# Designing an antibody Fv against the repressor of dicB

The target is the repressor protein of division inhibition gene dicB, from Escherichia coli.

Target sequence: MLKTDALLYFGSKTKLAQAAGIRLASLYSWKGDLVPEGRAMRLQEASGGELQYDPKVYDEYRKTKRAGRLNNENHS

Starting Fv, numbered sequentially along each chain: VH: EVQLVQSGAEVKKPGSSVKVSCKASGYNINVFALHWVRQAPGQGLEWIGEIRAYNDSTKYNQKFKDRATLTVDKSTSTAYMELSSLRSEDTAVYYCARQKTVSFPYGMGVWGQGTLVTVSS VL: DIQMTQSPSSVSASVGDRVTITCKASQSISDYLAWYQQKPGKSPKLLIYKGNNLESGVPSRFSDSGSGTDFTLTISSLQPEDFATYFCQQTYSLPLTFGGGTKVEIK

Co-folded model of the target and the binder:
């Protein structure tokens, strides 16, 4: 589940944080391109299934992160 | 209620172009990709391409890349498919469809009613 | 491109019959498959998407099974409204591709 897709669906960071069951401040700690896996199922439920949790997406992300490919990405 | 309403049937001569419209209602057109699919009479379904209104990102089936153009007018929530250099084999019903989920085309959950395009001399 | 081979091309069946339709991908598509029903003169209707996700309002007599390359749509007890053409679609990679269709008709 991409952070950008979840934000687009809910329309604001405040609404996304509410749907994820977290404080807005906690949202700003999210790293990388994906919604934290522990929040993805809650966001799937809050969206009526229109945002989908796919474990294979997270498994692939962990493979690339474990291999260190993302360690040297742009400093933005 | 999510709805996709397409423009009416068209009769075209070979070598001309057609532009089919698809008006989206009941959802934010920026959130989901819209797809175009065609079906020749008595035939199966063929994917033409997709467009995301949010960033105007398009992806095309290589078969149609040189002849198909997908656009969106965000102000009217209307998508368009233009097919140029028409041939008789382009005779088909053309559908717009919204993907079921936001990120990936895991299936087409909402379909337009279809637009028959007939290409004849 | 991933080719989707659907069989049989047609089935003659009676109300109450168990109907099975198969779909084979030319390469592994994991569980990224959708099934559609289409009646004459109508748009396709989504039945099942990405593995076993039954679309809202679709009767529980529709189910699918399989992963990788071989997939099966099952109608456990055929009803009069189920006489239609059925298509599979892979959603693994672009271009999205469909099976050739299976027409389910009255015996």
């Amino acid at each position: 589940m991409l952070k950008t897709d979840a934000l687009l669906y809910f329309g604001s960071k405040t609404k996304l944080a509410q749907a994820a069951g977290i404080r807005l401040a906690s949202l700003y700690s999210w790293k990388g391109d994906l919604v934290p896996e522990g929040r993805a199922m809650r966001l799937q439920e809050a969206s009526g299934g229109e945002l989908q949790y796919d474990p294979k997406v997270y498994d692939e992300y962990r493979k690339t992160k474990r291999a260190g490919r993302l360690n040297n990405e742009n400093h933005s | 209620e999510v709805q996709l309403v397409q423009s009416g049937a068209e009769v075209k001569k070979p070598g001309s172009s057609v532009k089919v419209s698809c008006k989206a209602s009941g959802y934010n057109i920026n959130v989901f990709a819209l797809h175009w699919v065609r079906q020749a009479p008595g035939q199966g379904l063929e994917w033409i391409g997709e467009i995301r209104a949010y960033n105007d990102s398009t992806k095309y089936n290589q078969k149609f890349k040189d002849r198909a153009t997908l656009t969106v007018d965000k102000s009217t929530s209307t998508a368009y498919m233009e097919l140029s250099s028409l041939r008789s084999e382009d005779t088909a019903v053309y559908y717009c469809a919204r993907q079921k989920t936001v990120s990936f085309p895991y299936g087409m959950g909402v379909w337009g009613q279809g637009t028959l395009v007939t290409v004849s001399s | 491109d991933i080719q989707m081979t659907q069989s049989p091309s047609s089935v003659s069946a009676s109300v109450g019959d168990r109907v099975t339709i198969t779909c084979k991908a030319s390469q592994s598509i994991s569980d990224y498959l959708a099934w559609y029903q289409q009646k004459p003169g109508k748009s396709p209707k989504l039945l099942i998407y990405k593995g076993n996700n039954l679309e809202s309002g679709v009767p529980s007599r529709f189910s699918d099974s399989g992963s990788g390359t071989d997939f099966t749509l099952t109608i456990s007890s055929l009803q009069p409204e189920d006489f239609a053409t059925y298509f599979c679609q892979q959603t693994y990679s672009l271009p999205l591709t469909f099976g050739g269709g299976t027409k389910v008709e009255i015996k």

Every structure here, and every gain, loss or lack of change, is a computed estimate rather than a measurement.

## The heavy CDR3 loop and its neighbours

What happens with heavy T101N/V102Y and light Y49L? Predicted affinity falls sharply, and the starting design stays. In that design, heavy T101 rests against target E50 and Q52, while heavy V102 nestles among target D5, Y9 and L51 and forms a backbone-to-backbone hydrogen bond with target E50. Light Y49, in the framework, only grazes target Q52. The variant cannot be placed reliably on the target, so its contacts are unknown. Tyrosine may be too bulky for the valine's site, but no single replacement can be blamed.

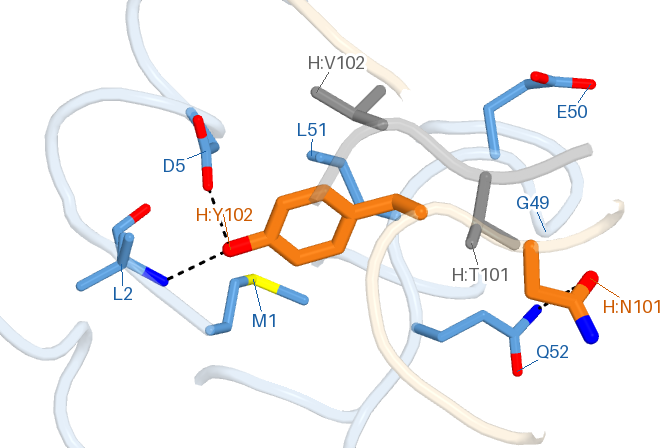
Heavy V102Y/T101N near target D5, E50, L51 and Q52, with old side chains gray, new ones orange and target residues blue. Only one of the repeated predictions is pictured each time, with dashes for its possible hydrogen bonds; the text goes by what most predictions agree on, which may be fewer bonds.

How does heavy A33Y/S103R/F104G fare? It is a far better predicted binder and becomes the best design so far. Where serine offers target D5 a hydrogen bond, heavy R103 forms a salt bridge and lies against both target D5 and L2. Heavy Y33, in CDR1, reaches target H75, whereas alanine has no lasting contact. Heavy G104 gives up the phenylalanine's contact with target V57 and just brushes target H75.

The Fv also shifts: heavy R52 gains its own salt bridge to target D5, and the light chain loosens its hold on target D54 and K56. Two arginines around one carboxylate make an attractive explanation, although this step cannot divide the credit.

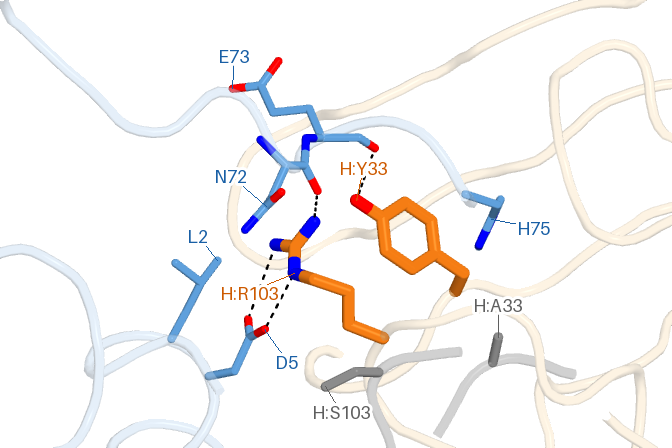
Heavy S103R/A33Y with target L2, D5 and H75.

## The light chain and the rim

Does light S30Q, in CDR1, make a difference? Predicted affinity is about the same, and the replacement is not kept. The serine only skims target K56, and the longer glutamine finds no stable partner, so little seems to be at stake.

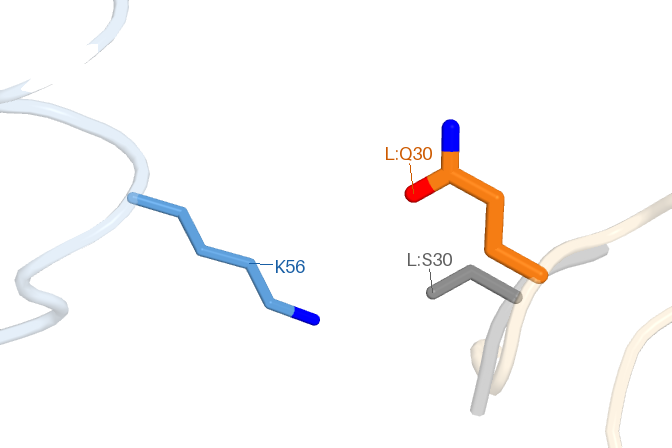
Light S30Q beside target K56.

What about heavy P105Y with light Y32Q/Y92Q? The combination is predicted to be harmless but brings no gain, and it is set aside. In a shifted pose, heavy Y105 trades the proline's faint touch on target S76 for contact with target E73 and N74 and hydrogen bonds to target N74 and H75. The light chain loses marginal contacts with target D54, K56 and H75. Either the new bonds to the target's C-terminal end are worth little, or the other changes offset them.

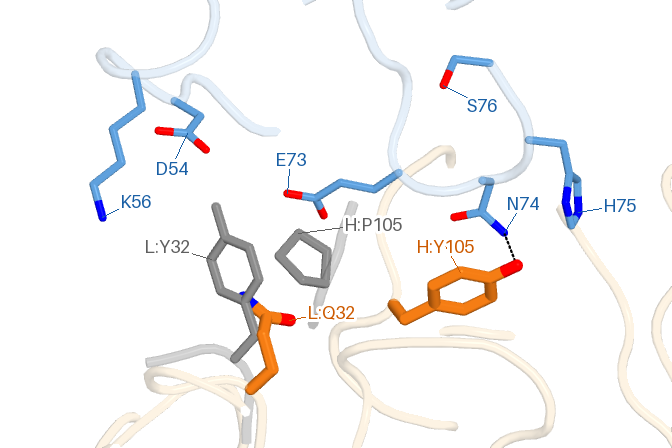
Heavy P105Y and light Y32Q with target D54, K56 and E73 to S76.

## Heavy CDR1 and CDR2

Does heavy N55D, which adds a negative charge to CDR2, matter? The design is expected to bind about as well as before, so asparagine stays. Neither residue holds a contact with the target. New contacts with target H75 appear elsewhere, from heavy R103 and light Y32 and Y92, with no evident benefit.

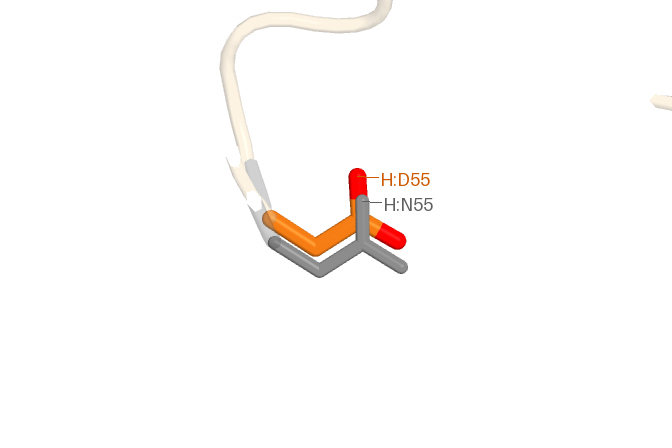
Heavy N55D, with no target residue near enough to draw.

What if heavy Y33A restores the original alanine? Predicted affinity hardly moves, and the best design so far keeps its tyrosine. The ring's contact with target H75 disappears, as does the salt bridge from heavy R52 to target D5, while heavy R103 picks up target H75. The tyrosine therefore appears unnecessary for the earlier gain.

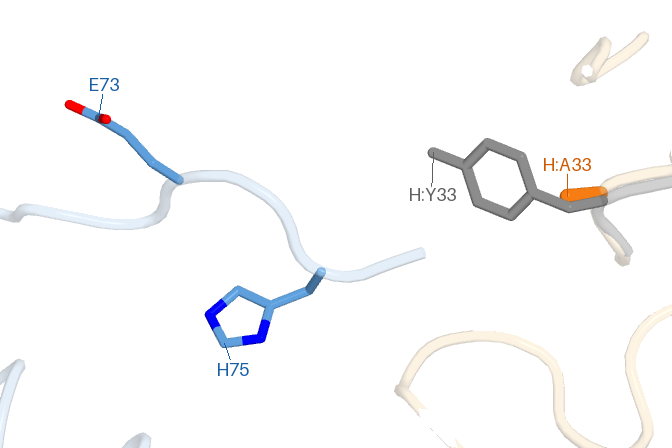
Heavy Y33A near target E73 and H75.

How does heavy Y54L, in CDR2, compare? It is a poorer predicted binder and is dropped. Leucine still meets target L8, as tyrosine does, but the pose moves and heavy V31 and V102 both lose target Y9. The broad aromatic ring may help seat the Fv against this target helix in a way that a smaller, branched side chain cannot.

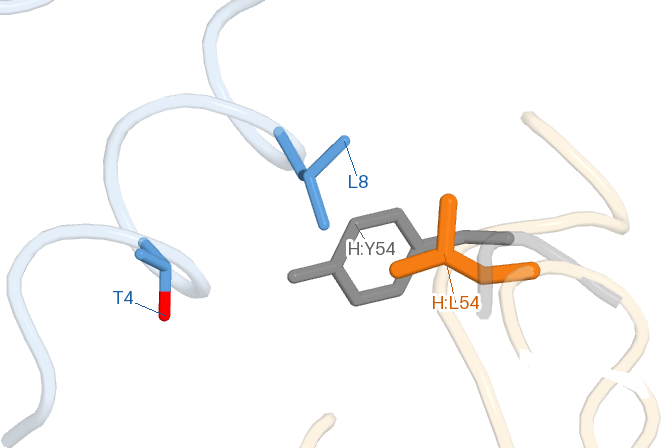
Heavy Y54L with target T4 and L8.

## Around target Y9 and E50

What follows from heavy R52Y/V102A with light Y92L? The result is expected to be a much weaker binder, and none of it is kept. The pose shifts, and heavy Y52 offers target D5 a hydrogen bond in place of a salt bridge. Heavy A102 retains the backbone bond to target E50 but no longer fills the space among target D5, Y9 and L51. Light L92 loses a glancing contact with target H75. Lost packing and lost charge pairing are both plausible causes.

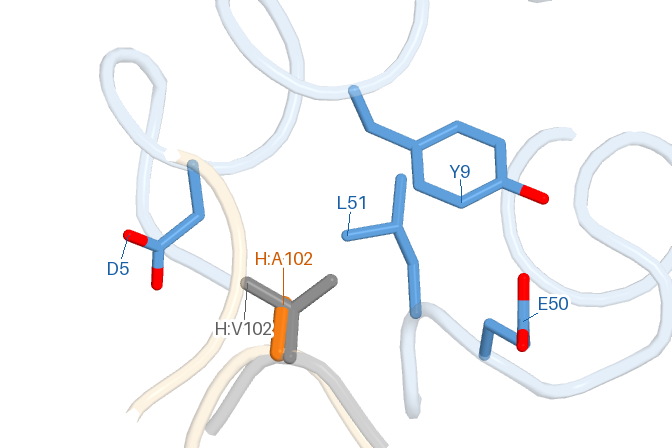
Heavy V102A among target D5, Y9, E50 and L51.

What does heavy K100R, an exchange of positive residues in CDR3, do? Predicted affinity rises slightly, and the replacement is carried forward. Lysine just reaches target E50, while arginine brushes target G49, E50 and Q52. Its wider charged group may suit this loop a little better, though all these contacts are faint.

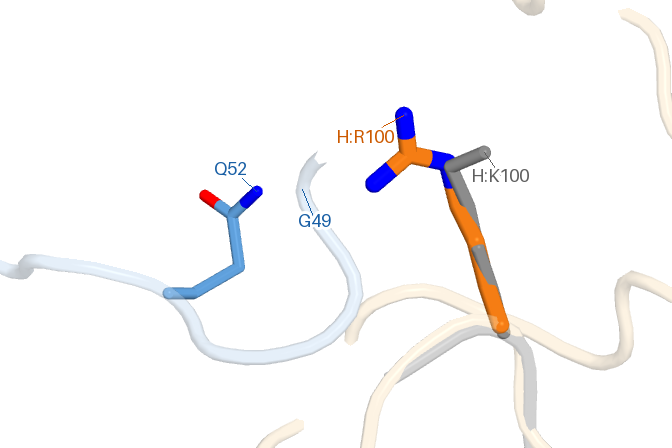
Heavy K100R beside target G49 and Q52.

Where does heavy F32N/Y54A/T101H lead? It is predicted to be very harmful and is discarded. Beforehand, heavy F32 lies against target Y9 and E50, heavy Y54 against target L8, and heavy T101 against target E50 and Q52. No trustworthy arrangement emerges for the variant. Removing two aromatic rings probably strips away nonpolar packing, and histidine may fit poorly in the threonine's place, but these effects cannot be separated.

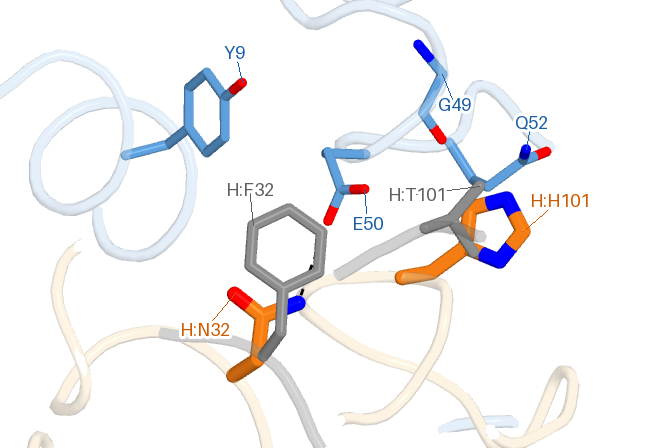
Heavy T101H/F32N with target Y9, G49, E50 and Q52.

## The edges of heavy CDR1 and light CDR3

What comes of heavy N30D/L34I with light Y92K? This is a slightly better predicted binder, and all three replacements join the best design so far. Heavy D30 grazes target L8, where asparagine has no regular contact. Heavy position 34 and light position 92 have no persistent target partner on either side of this comparison. The contacts do not explain the gain.

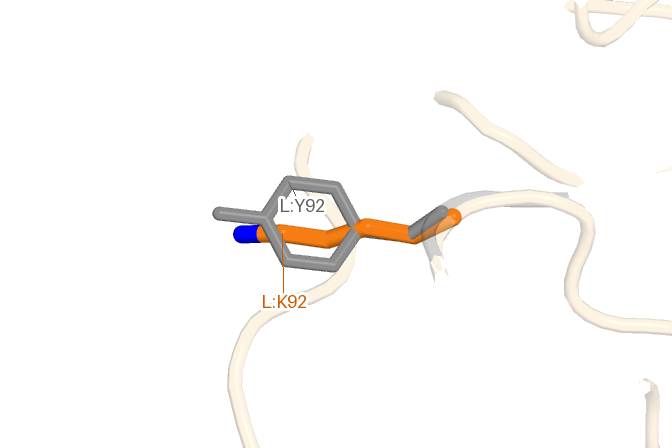
Light Y92K, with no target residue close enough to show.

## Around target D5

How does the design respond to heavy R52M? Predicted affinity falls, so arginine stays. Methionine is long but uncharged, and the salt bridge to target D5 gives way to faint contacts with target D5 and L8. This suggests that charge matters here, though the bridge may not be the whole reason, since it also vanishes with heavy Y33A at no apparent cost.

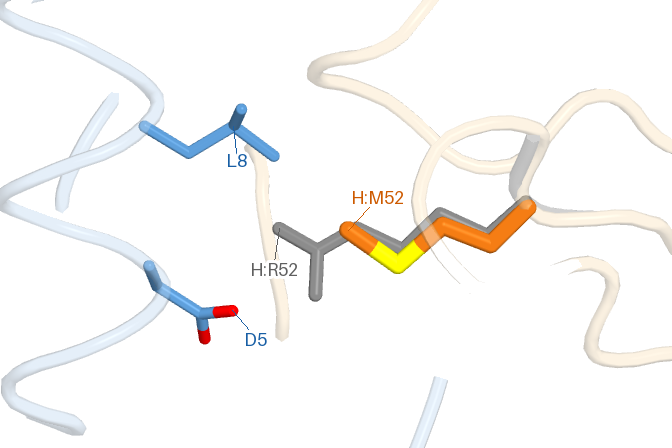
Heavy R52M near target D5 and L8, with the old binder laid onto the new pose.

And heavy D30N/R52Y/R103S? This variant is expected to be a far weaker binder and is not adopted. Heavy position 30 skims target L8 either way. Both salt bridges to target D5 go: heavy Y52 merely brushes target L8, and heavy S103 gives target D5 only a hydrogen bond. New hydrogen bonds from heavy R100 to target G49 and from light S30 to target K56 evidently do not compensate.

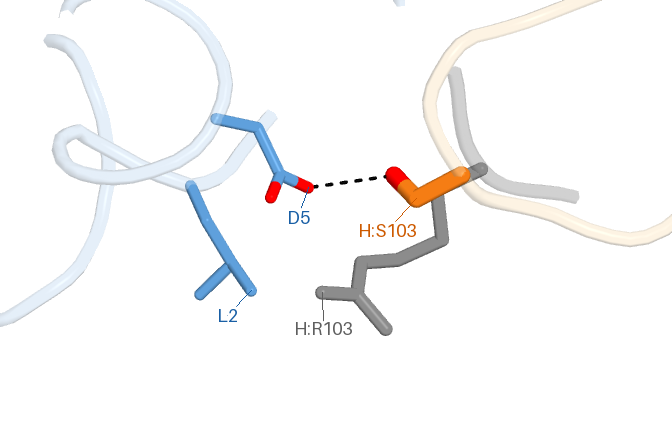
Heavy R103S with target L2 and D5.

What does heavy R103S do alone? It is predicted to be slightly harmful, and arginine is retained. Serine again trades the salt bridge to target D5 and the contact with target L2 for a hydrogen bond. Elsewhere, target R69 pairs with heavy E50 but also meets the like-charged heavy K59. The modest loss suggests that the previous step's large drop involves its other replacements, most plausibly heavy R52Y. It also suggests that heavy S103R supplies only part of the early gain; heavy F104G may contribute, but is never tested alone.

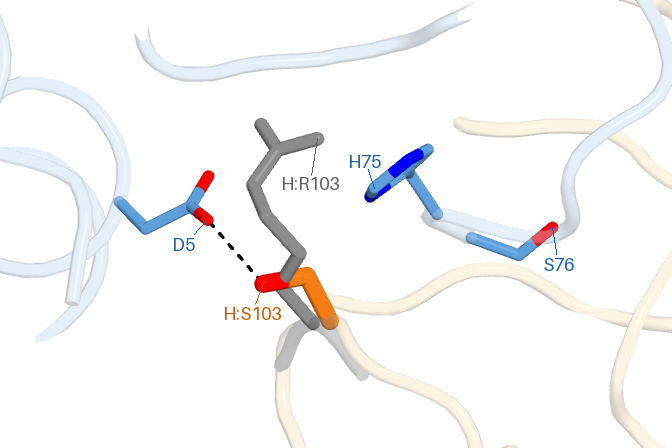
Heavy R103S with target D5, H75 and S76, with the old binder laid onto the new pose.

## The whole interface

The best design overall carries heavy N30D/A33Y/L34I/K100R/S103R/F104G and light Y92K. It is a far better predicted binder than the start, and its interface is modelled with confidence.

Its sequence: VH: EVQLVQSGAEVKKPGSSVKVSCKASGYNIDVFYIHWVRQAPGQGLEWIGEIRAYNDSTKYNQKFKDRATLTVDKSTSTAYMELSSLRSEDTAVYYCARQRTVRGPYGMGVWGQGTLVTVSS VL: DIQMTQSPSSVSASVGDRVTITCKASQSISDYLAWYQQKPGKSPKLLIYKGNNLESGVPSRFSDSGSGTDFTLTISSLQPEDFATYFCQQTKSLPLTFGGGTKVEIK

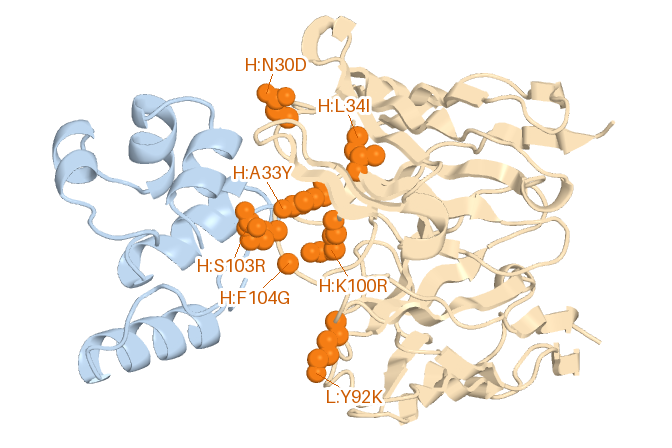
The final complex, with the target pale blue, the binder pale orange and side chains that differ from the start as orange spheres.

The predictions favor a binder whose heavy chain grips the target helix bearing D5, L8 and Y9 and the target loop from E50 to Q52. For target D5, they favor arginine at heavy 52 and, more mildly, at heavy 103. Target L8 and Y9 are covered by heavy V31 and the aromatic heavy F32 and Y54, while the compact, nonpolar heavy V102 fits between helix and loop. Along that loop, heavy R98 pairs with target E50, heavy T101 and Y106 lie against target Q52, and arginine has a slight edge over lysine at heavy 100.

The predictions argue against removing the positive charges near target D5 or exchanging heavy Y54 for leucine. Replacements at heavy 32, 101 and 102 also look risky, though that evidence comes only from combinations. Extra contacts with the target's C-terminal end bring no clear predicted benefit.